# Substitutions in a nanobody against a DUF488 protein

The target is a DUF488 domain-containing protein from Bacilli.

Target sequence: MAIKVKRIYDDKAEDDGVRVLVDRVWPRGISKENANLDEWLKNIGPTKELREWFNHDADKFEDFKKKYIKELENNDEQNEELKTLEGMVKDARKDVIILFGAKDEKHNQAVVLQSYLKDQGYK

Starting nanobody, numbered sequentially along the chain: EVQLVESGGGLVQPGRSLTLSCAASGFTSDLSRSGWYRQAPGKQRELVAAINRFVTIYADSVKGRFTISRDNAKNSIYLQMNSLRPEDTALYYCAATDSSDLGKRYWGQGTQVTVSS

Every structure and binding change described here is a computational prediction, not an experimental observation.

## R33→T + S99→R

The starting nanobody is the first template. Its R33, in CDR1, forms a salt bridge with target E81, while S99 in CDR3 has no lasting contact. What happens when they become threonine and arginine?

The pair is predicted to impair binding and is dropped. T33 hydrogen bonds to target E39, and R99 only grazes target D38. These probably fail to repay the lost salt bridge, though the trial cannot separate the substitutions.

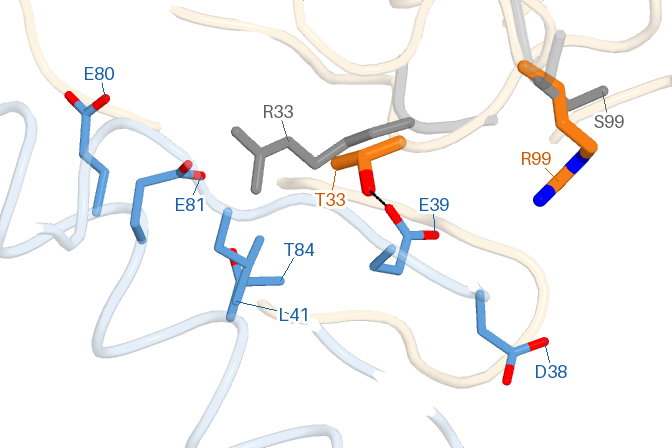
R33→T + S99→R near target D38, E39 and E81, with old side chains in gray, new ones in orange and target residues in blue. These views use one predicted model apiece and draw its polar contacts as dashes; a bond that most other predictions lack is treated as absent in the text.

## R105→T

R105 in the binder's CDR3 just brushes target E80. Can threonine take its place?

The variant underperforms in silico, so arginine stays. T105 makes no steady contact, and the binder's framework residue Y37 stops packing against E80. A long, positive side chain may help organize the interface around this glutamate even with little direct contact.

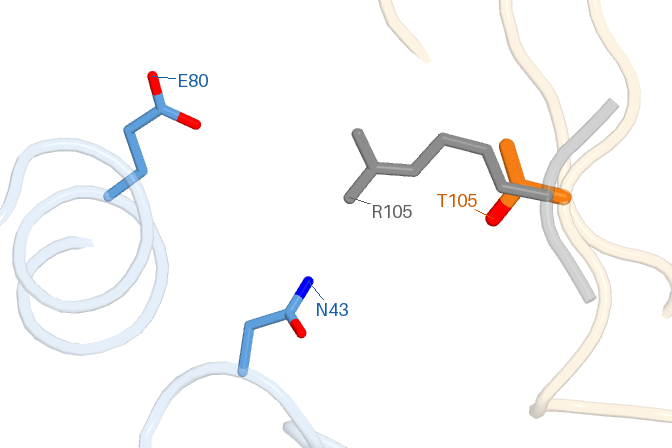
R105→T with target N43 and E80.

## S32→K + N52→T

Binder S32 in CDR1 and N52 in CDR2 both hydrogen bond to E39, on a target loop. How do lysine and threonine fare there?

This design is predicted to bind far more weakly and is set aside. It has no reliable modelled position on the target, so its contacts are unknown. Changing both side-chain lengths may disrupt the hydrogen bonding around E39, but either substitution could be responsible.

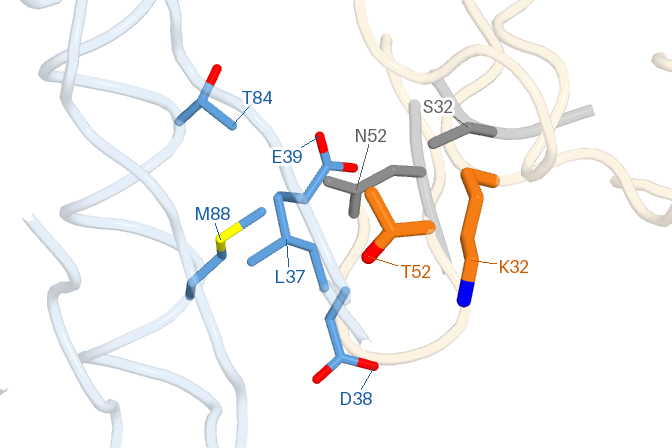
S32→K + N52→T with target L37, D38 and E39.

## V55→K

V55 in CDR2 rests against G87 and M88 on a target helix. What does a lysine do here?

It is predicted to impair binding severely, and the template keeps valine. No dependable arrangement of the complex emerges. Glycine leaves the helix backbone exposed, and that close-fitting surface plausibly suits a compact side chain better than a long, charged one.

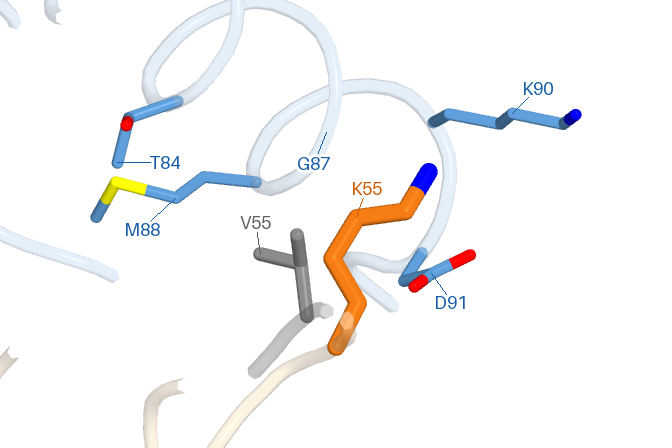
V55→K beside target G87, M88, K90 and D91.

## L102→Y

The binder's L102, in CDR3, nestles against target loop residues L37, E39 and W40. Does tyrosine suit this spot?

The variant underperforms by a wide margin in silico and is discarded. Its placement on the target is uncertain, so any explanation is tentative: a rigid ring with a polar tip may fit poorly where the smaller leucine sits.

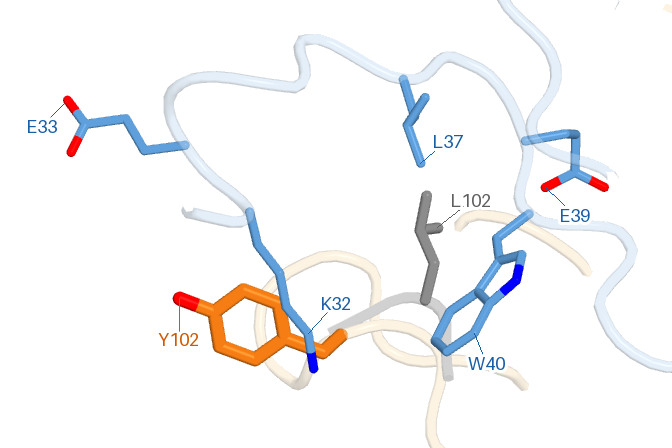
L102→Y laid onto the template's pose, near target L37, E39 and W40.

## S32→N

Binder S32 hydrogen bonds to target E39 through its hydroxyl. What if it becomes asparagine?

The nanobody is predicted to bind more tightly, and N32 joins the template. It hydrogen bonds to the same E39, so the contacts alone do not explain the gain. The longer amide may meet the carboxylate at a better distance or angle.

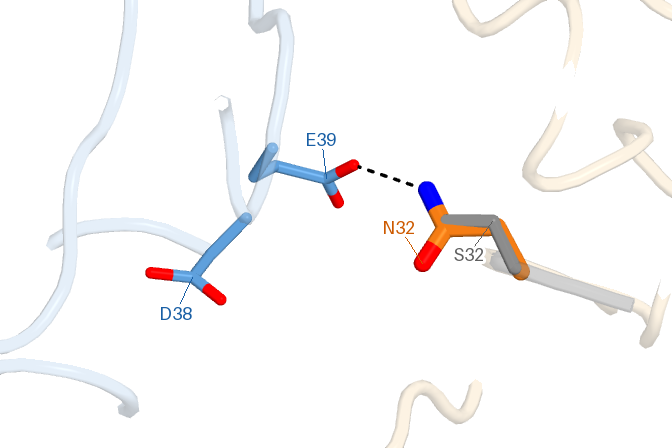
S32→N with target D38 and E39.

## L102→Y with N32 in place

In the updated template, L102 still lies against target L37, E39 and W40. How does tyrosine fare in this background?

Again, it is predicted to impair binding sharply, and leucine stays. This time the contacts can be read: Y102 touches target W26, K32, L37 and W40 and hydrogen bonds to the L37 backbone, but no longer packs against E39. Reaching new neighbors apparently does not make up for losing leucine's fit.

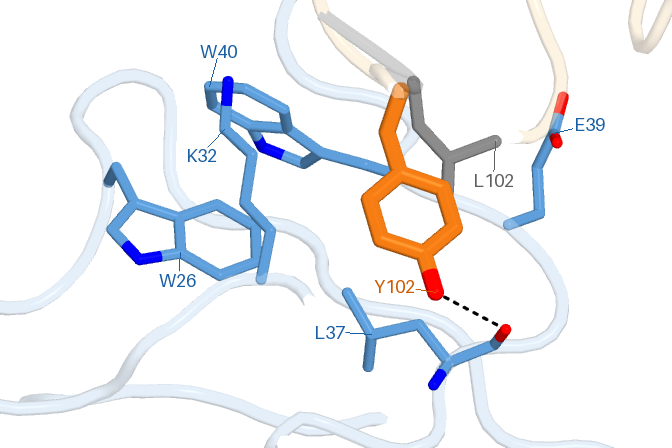
L102→Y among target W26, K32, L37, E39 and W40.

## D101→E + G103→P

On either side of binder L102, D101 forms a salt bridge with target K32, and G103 skims target W40 and K42. What follows from putting glutamate and proline at these positions?

The design is predicted to bind much more weakly, leaving the template unchanged, and it cannot be placed on the target with confidence. Glutamate keeps the charge but extends it, while proline restricts a backbone that glycine leaves flexible. Either could unseat the leucine between them.

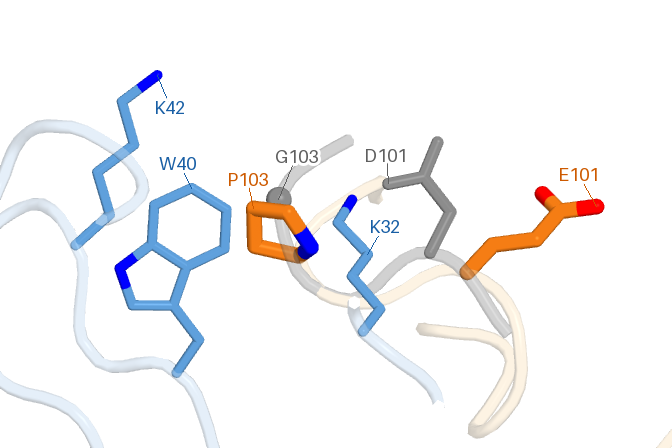
D101→E + G103→P with target K32, W40 and K42.

## R33→S + L102→F

Binder R33 now forms salt bridges with target E39 and E81, while L102 contacts target L37, E39 and W40. Can serine and phenylalanine stand in for them?

Together they underperform badly in silico, and neither is kept. The modelled complex is too uncertain to supply contacts. Serine removes a positive charge near acidic residues, and phenylalanine adds a ring much like tyrosine's, so both may contribute.

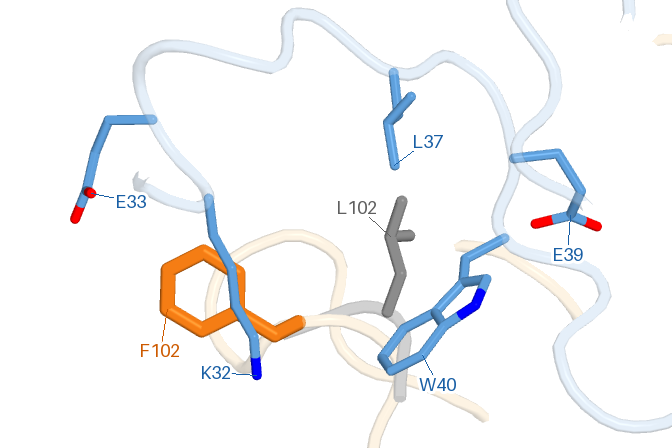
L102→F laid onto the template's pose, beside target L37, E39 and W40.

## R33→K

Lysine carries the same charge as binder R33, which pairs with target E39 and E81. Does the form of that charge matter?

It appears to: the substitution is predicted to improve binding and enters the template. K33 forms salt bridges with target E80 and E81, and it both hydrogen bonds to and lies against target T84. Its small ammonium group may fit among these helix residues better than arginine's broad guanidinium, enough to justify giving up E39.

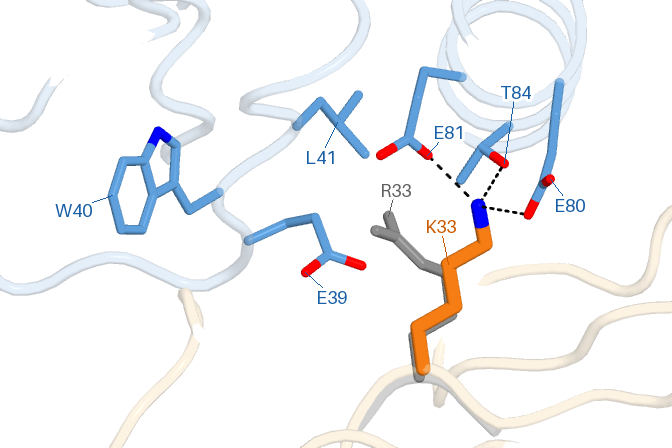
R33→K with target E39, E80, E81 and T84.

## L102→I

Isoleucine matches leucine in size and is similarly hydrophobic. Can it replace binder L102 against target L37, E39 and W40?

The variant is predicted to bind far more weakly and is not retained. I102 still meets E39 and W40 but loses L37. Isoleucine branches closer to the backbone, which suggests that this site depends on side-chain shape as well as hydrophobicity.

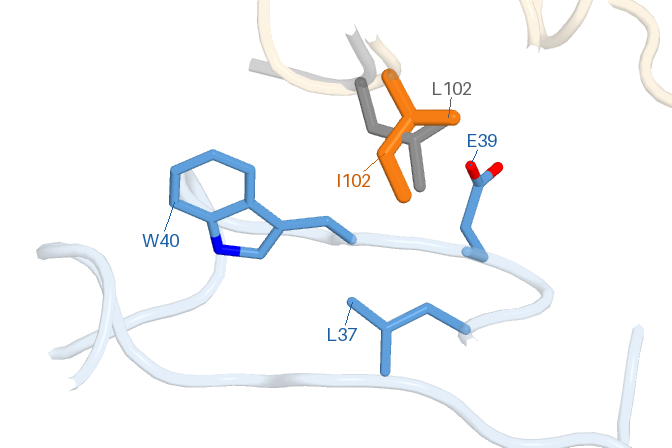
L102→I against target L37, E39 and W40.

## S100→D + R105→K

In the current template's CDR3, S100 has no stable partner, and R105 forms a salt bridge with target E80. What do aspartate and lysine bring?

The combination underperforms in silico, so the template stands. D100 pairs with target K32, but binder D101 loses its own salt bridge to that lysine. Binder L102 trades target L37 and E39 for K32, and K105 holds no steady contact. The new aspartate may pull CDR3 out of position, although losing the E80 bridge could also account for the result.

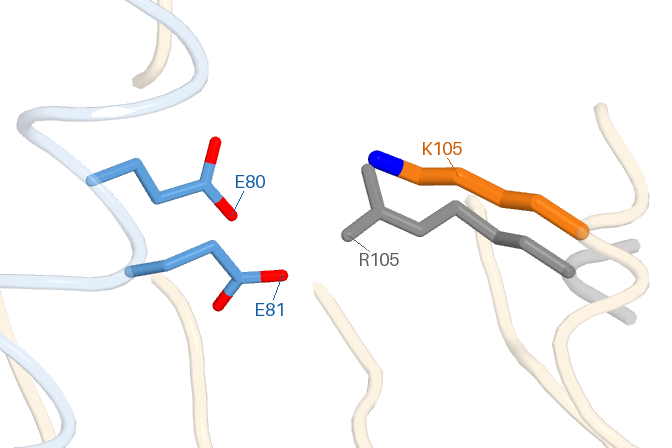
R105→K with target E80 and E81.

## V55→I + L102→W

Binder V55 sits on target G87 and M88, and L102 on target L37, E39 and W40. What if both grow, to isoleucine and tryptophan?

The pair is predicted to impair binding greatly and is dropped. I55 keeps valine's partners and adds target D91. W102 touches target W26, K32 and W40, leaving L37 and E39. Binder R53 gains a hydrogen bond to the target D38 backbone, and the binder S99 backbone gains one to target K32, but D101 loses its salt bridge. Given the other results at 102, tryptophan is the likelier cause, though it is not tested alone.

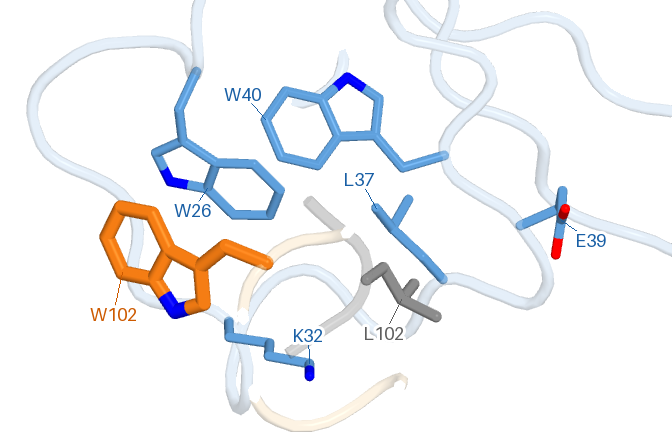
L102→W among target W26, K32, L37, E39 and W40.

## V55→T + S99→R

Binder V55 offers target G87 and M88 a purely nonpolar side chain, and S99 has no regular contact. How do threonine and arginine compare?

This design outperforms the template in silico and replaces it. T55 lies against target G87, M88 and D91, hydrogen bonding to D91 and the G87 backbone. R99 only brushes target L37 and D38. Threonine seems to preserve valine's shape while adding a useful hydroxyl, but arginine's charge may also help near an acidic loop, so neither earns sole credit.

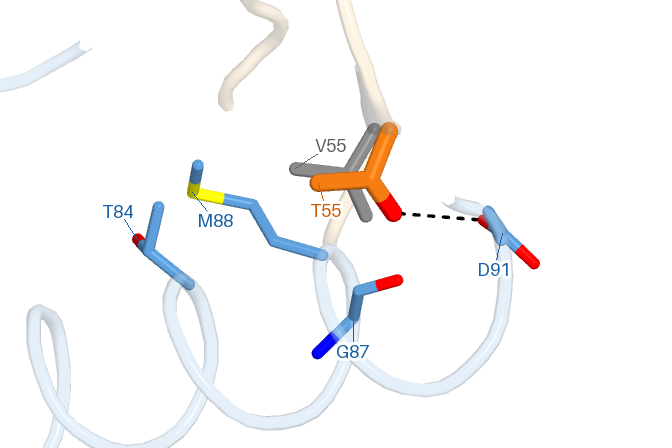
V55→T beside target T84, G87, M88 and D91.

## K33→Y

Binder K33 engages target E80, E81 and T84. Can tyrosine, also a hydrogen bond donor, do the same job?

The variant is predicted to bind much more weakly, and lysine remains. Y33 makes only glancing contact with E80, and a new salt bridge from binder R105 to E81 does not compensate. This acidic stretch of helix appears to favor a flexible, positive side chain at 33.

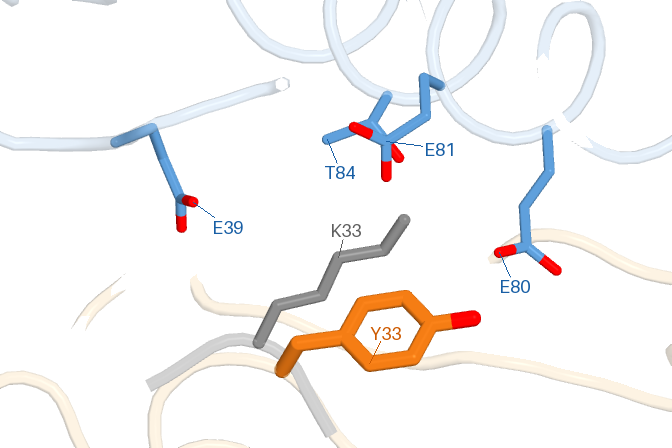
K33→Y with target E39, E80, E81 and T84.

## F54→D

F54 in CDR2 packs where the target's strand residue V18, loop residue D38 and helix residue M88 come together. What happens with aspartate there?

Binding is predicted to be far weaker, so F54 stays, and the variant settles into no trustworthy orientation. Aspartate probably forfeits the nonpolar contact with V18 and M88 while bringing a negative charge close to D38.

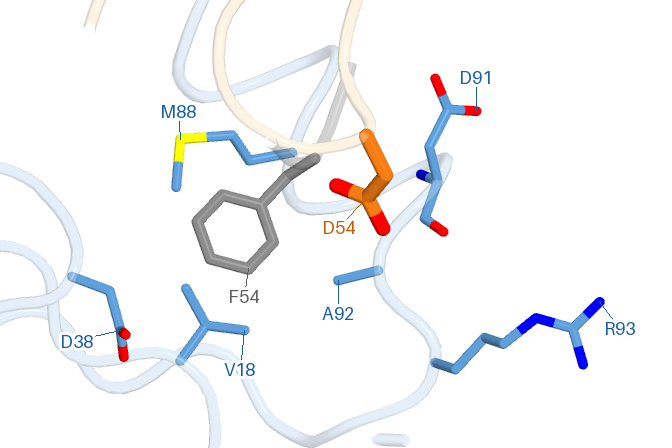
F54→D laid onto the template's pose, near target V18, D38, M88 and D91.

## F54→Y

Tyrosine retains the ring that binder F54 presses against target V18, D38 and M88. What difference does its hydroxyl make?

The variant underperforms heavily in silico and is discarded. Y54 contacts target G87 and M88, leaving V18 and D38. Binder K33 loses its hold on target E80 and T84, while binder N52 gains a hydrogen bond to T84 and I57 meets E80. The hydroxyl may be hard to bury in phenylalanine's niche, displacing the ring and shifting the wider interface.

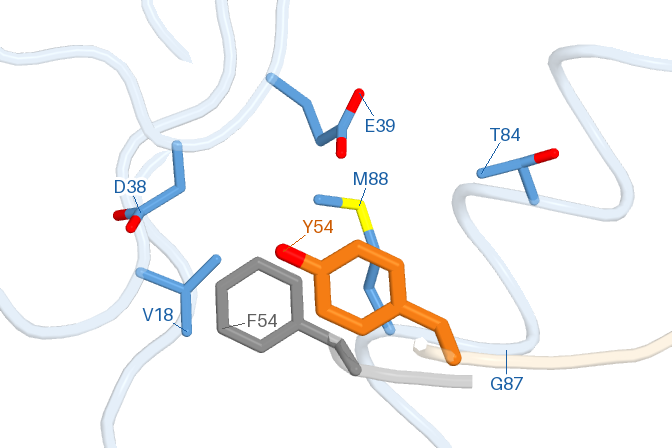
F54→Y with target V18, D38, G87 and M88.

## The final design: S32→N + R33→K + V55→T + S99→R

The best design carries these four substitutions. It is predicted to bind far more tightly than the starting nanobody, and its interface is modelled with confidence.

Final sequence: EVQLVESGGGLVQPGRSLTLSCAASGFTSDLNKSGWYRQAPGKQRELVAAINRFTTIYADSVKGRFTISRDNAKNSIYLQMNSLRPEDTALYYCAATDRSDLGKRYWGQGTQVTVSS

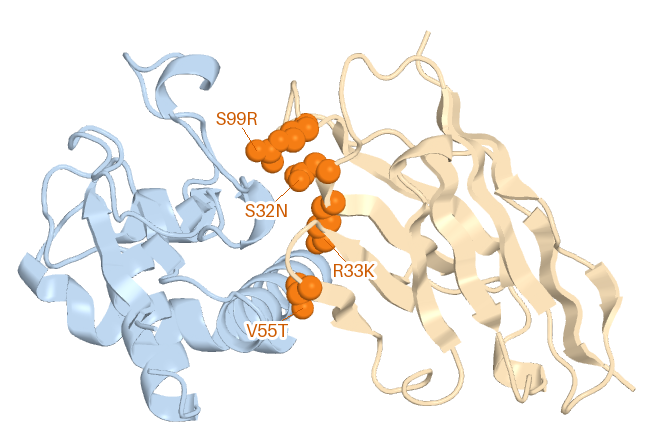
The final complex, with the target in pale blue, the binder in pale orange and the side chains that differ from the start as orange spheres.

## What this target wants from a binder

The predictions favor positive charges and hydrogen bond donors facing the target's acidic residues. On the helix, binder K33 engages E80, E81 and T84, and lysine is preferred there over arginine or tyrosine. Binder R105, Y37 and L47 also gather around E80, with I57 against target K83 and T84. On the target loop, binder N32 and N52 hydrogen bond to E39, and R53 pairs with D38. The charges reverse at binder D101, which pairs with target K32.

At the packing sites, the predictions favor specific shapes: phenylalanine at binder position 54, against target V18, D38 and M88, and leucine at 102, against target L37, E39 and W40. Binder position 55 appears to suit a compact side chain, with threonine favored in combination with R99.

They argue against lysine at 55, removing the positive charge at 33 or 105, and aromatic rings at 102. Even F54→Y and L102→I, which look conservative, are predicted to weaken binding greatly. The favored designs leave those two nonpolar anchors in place and refine the polar contacts around them.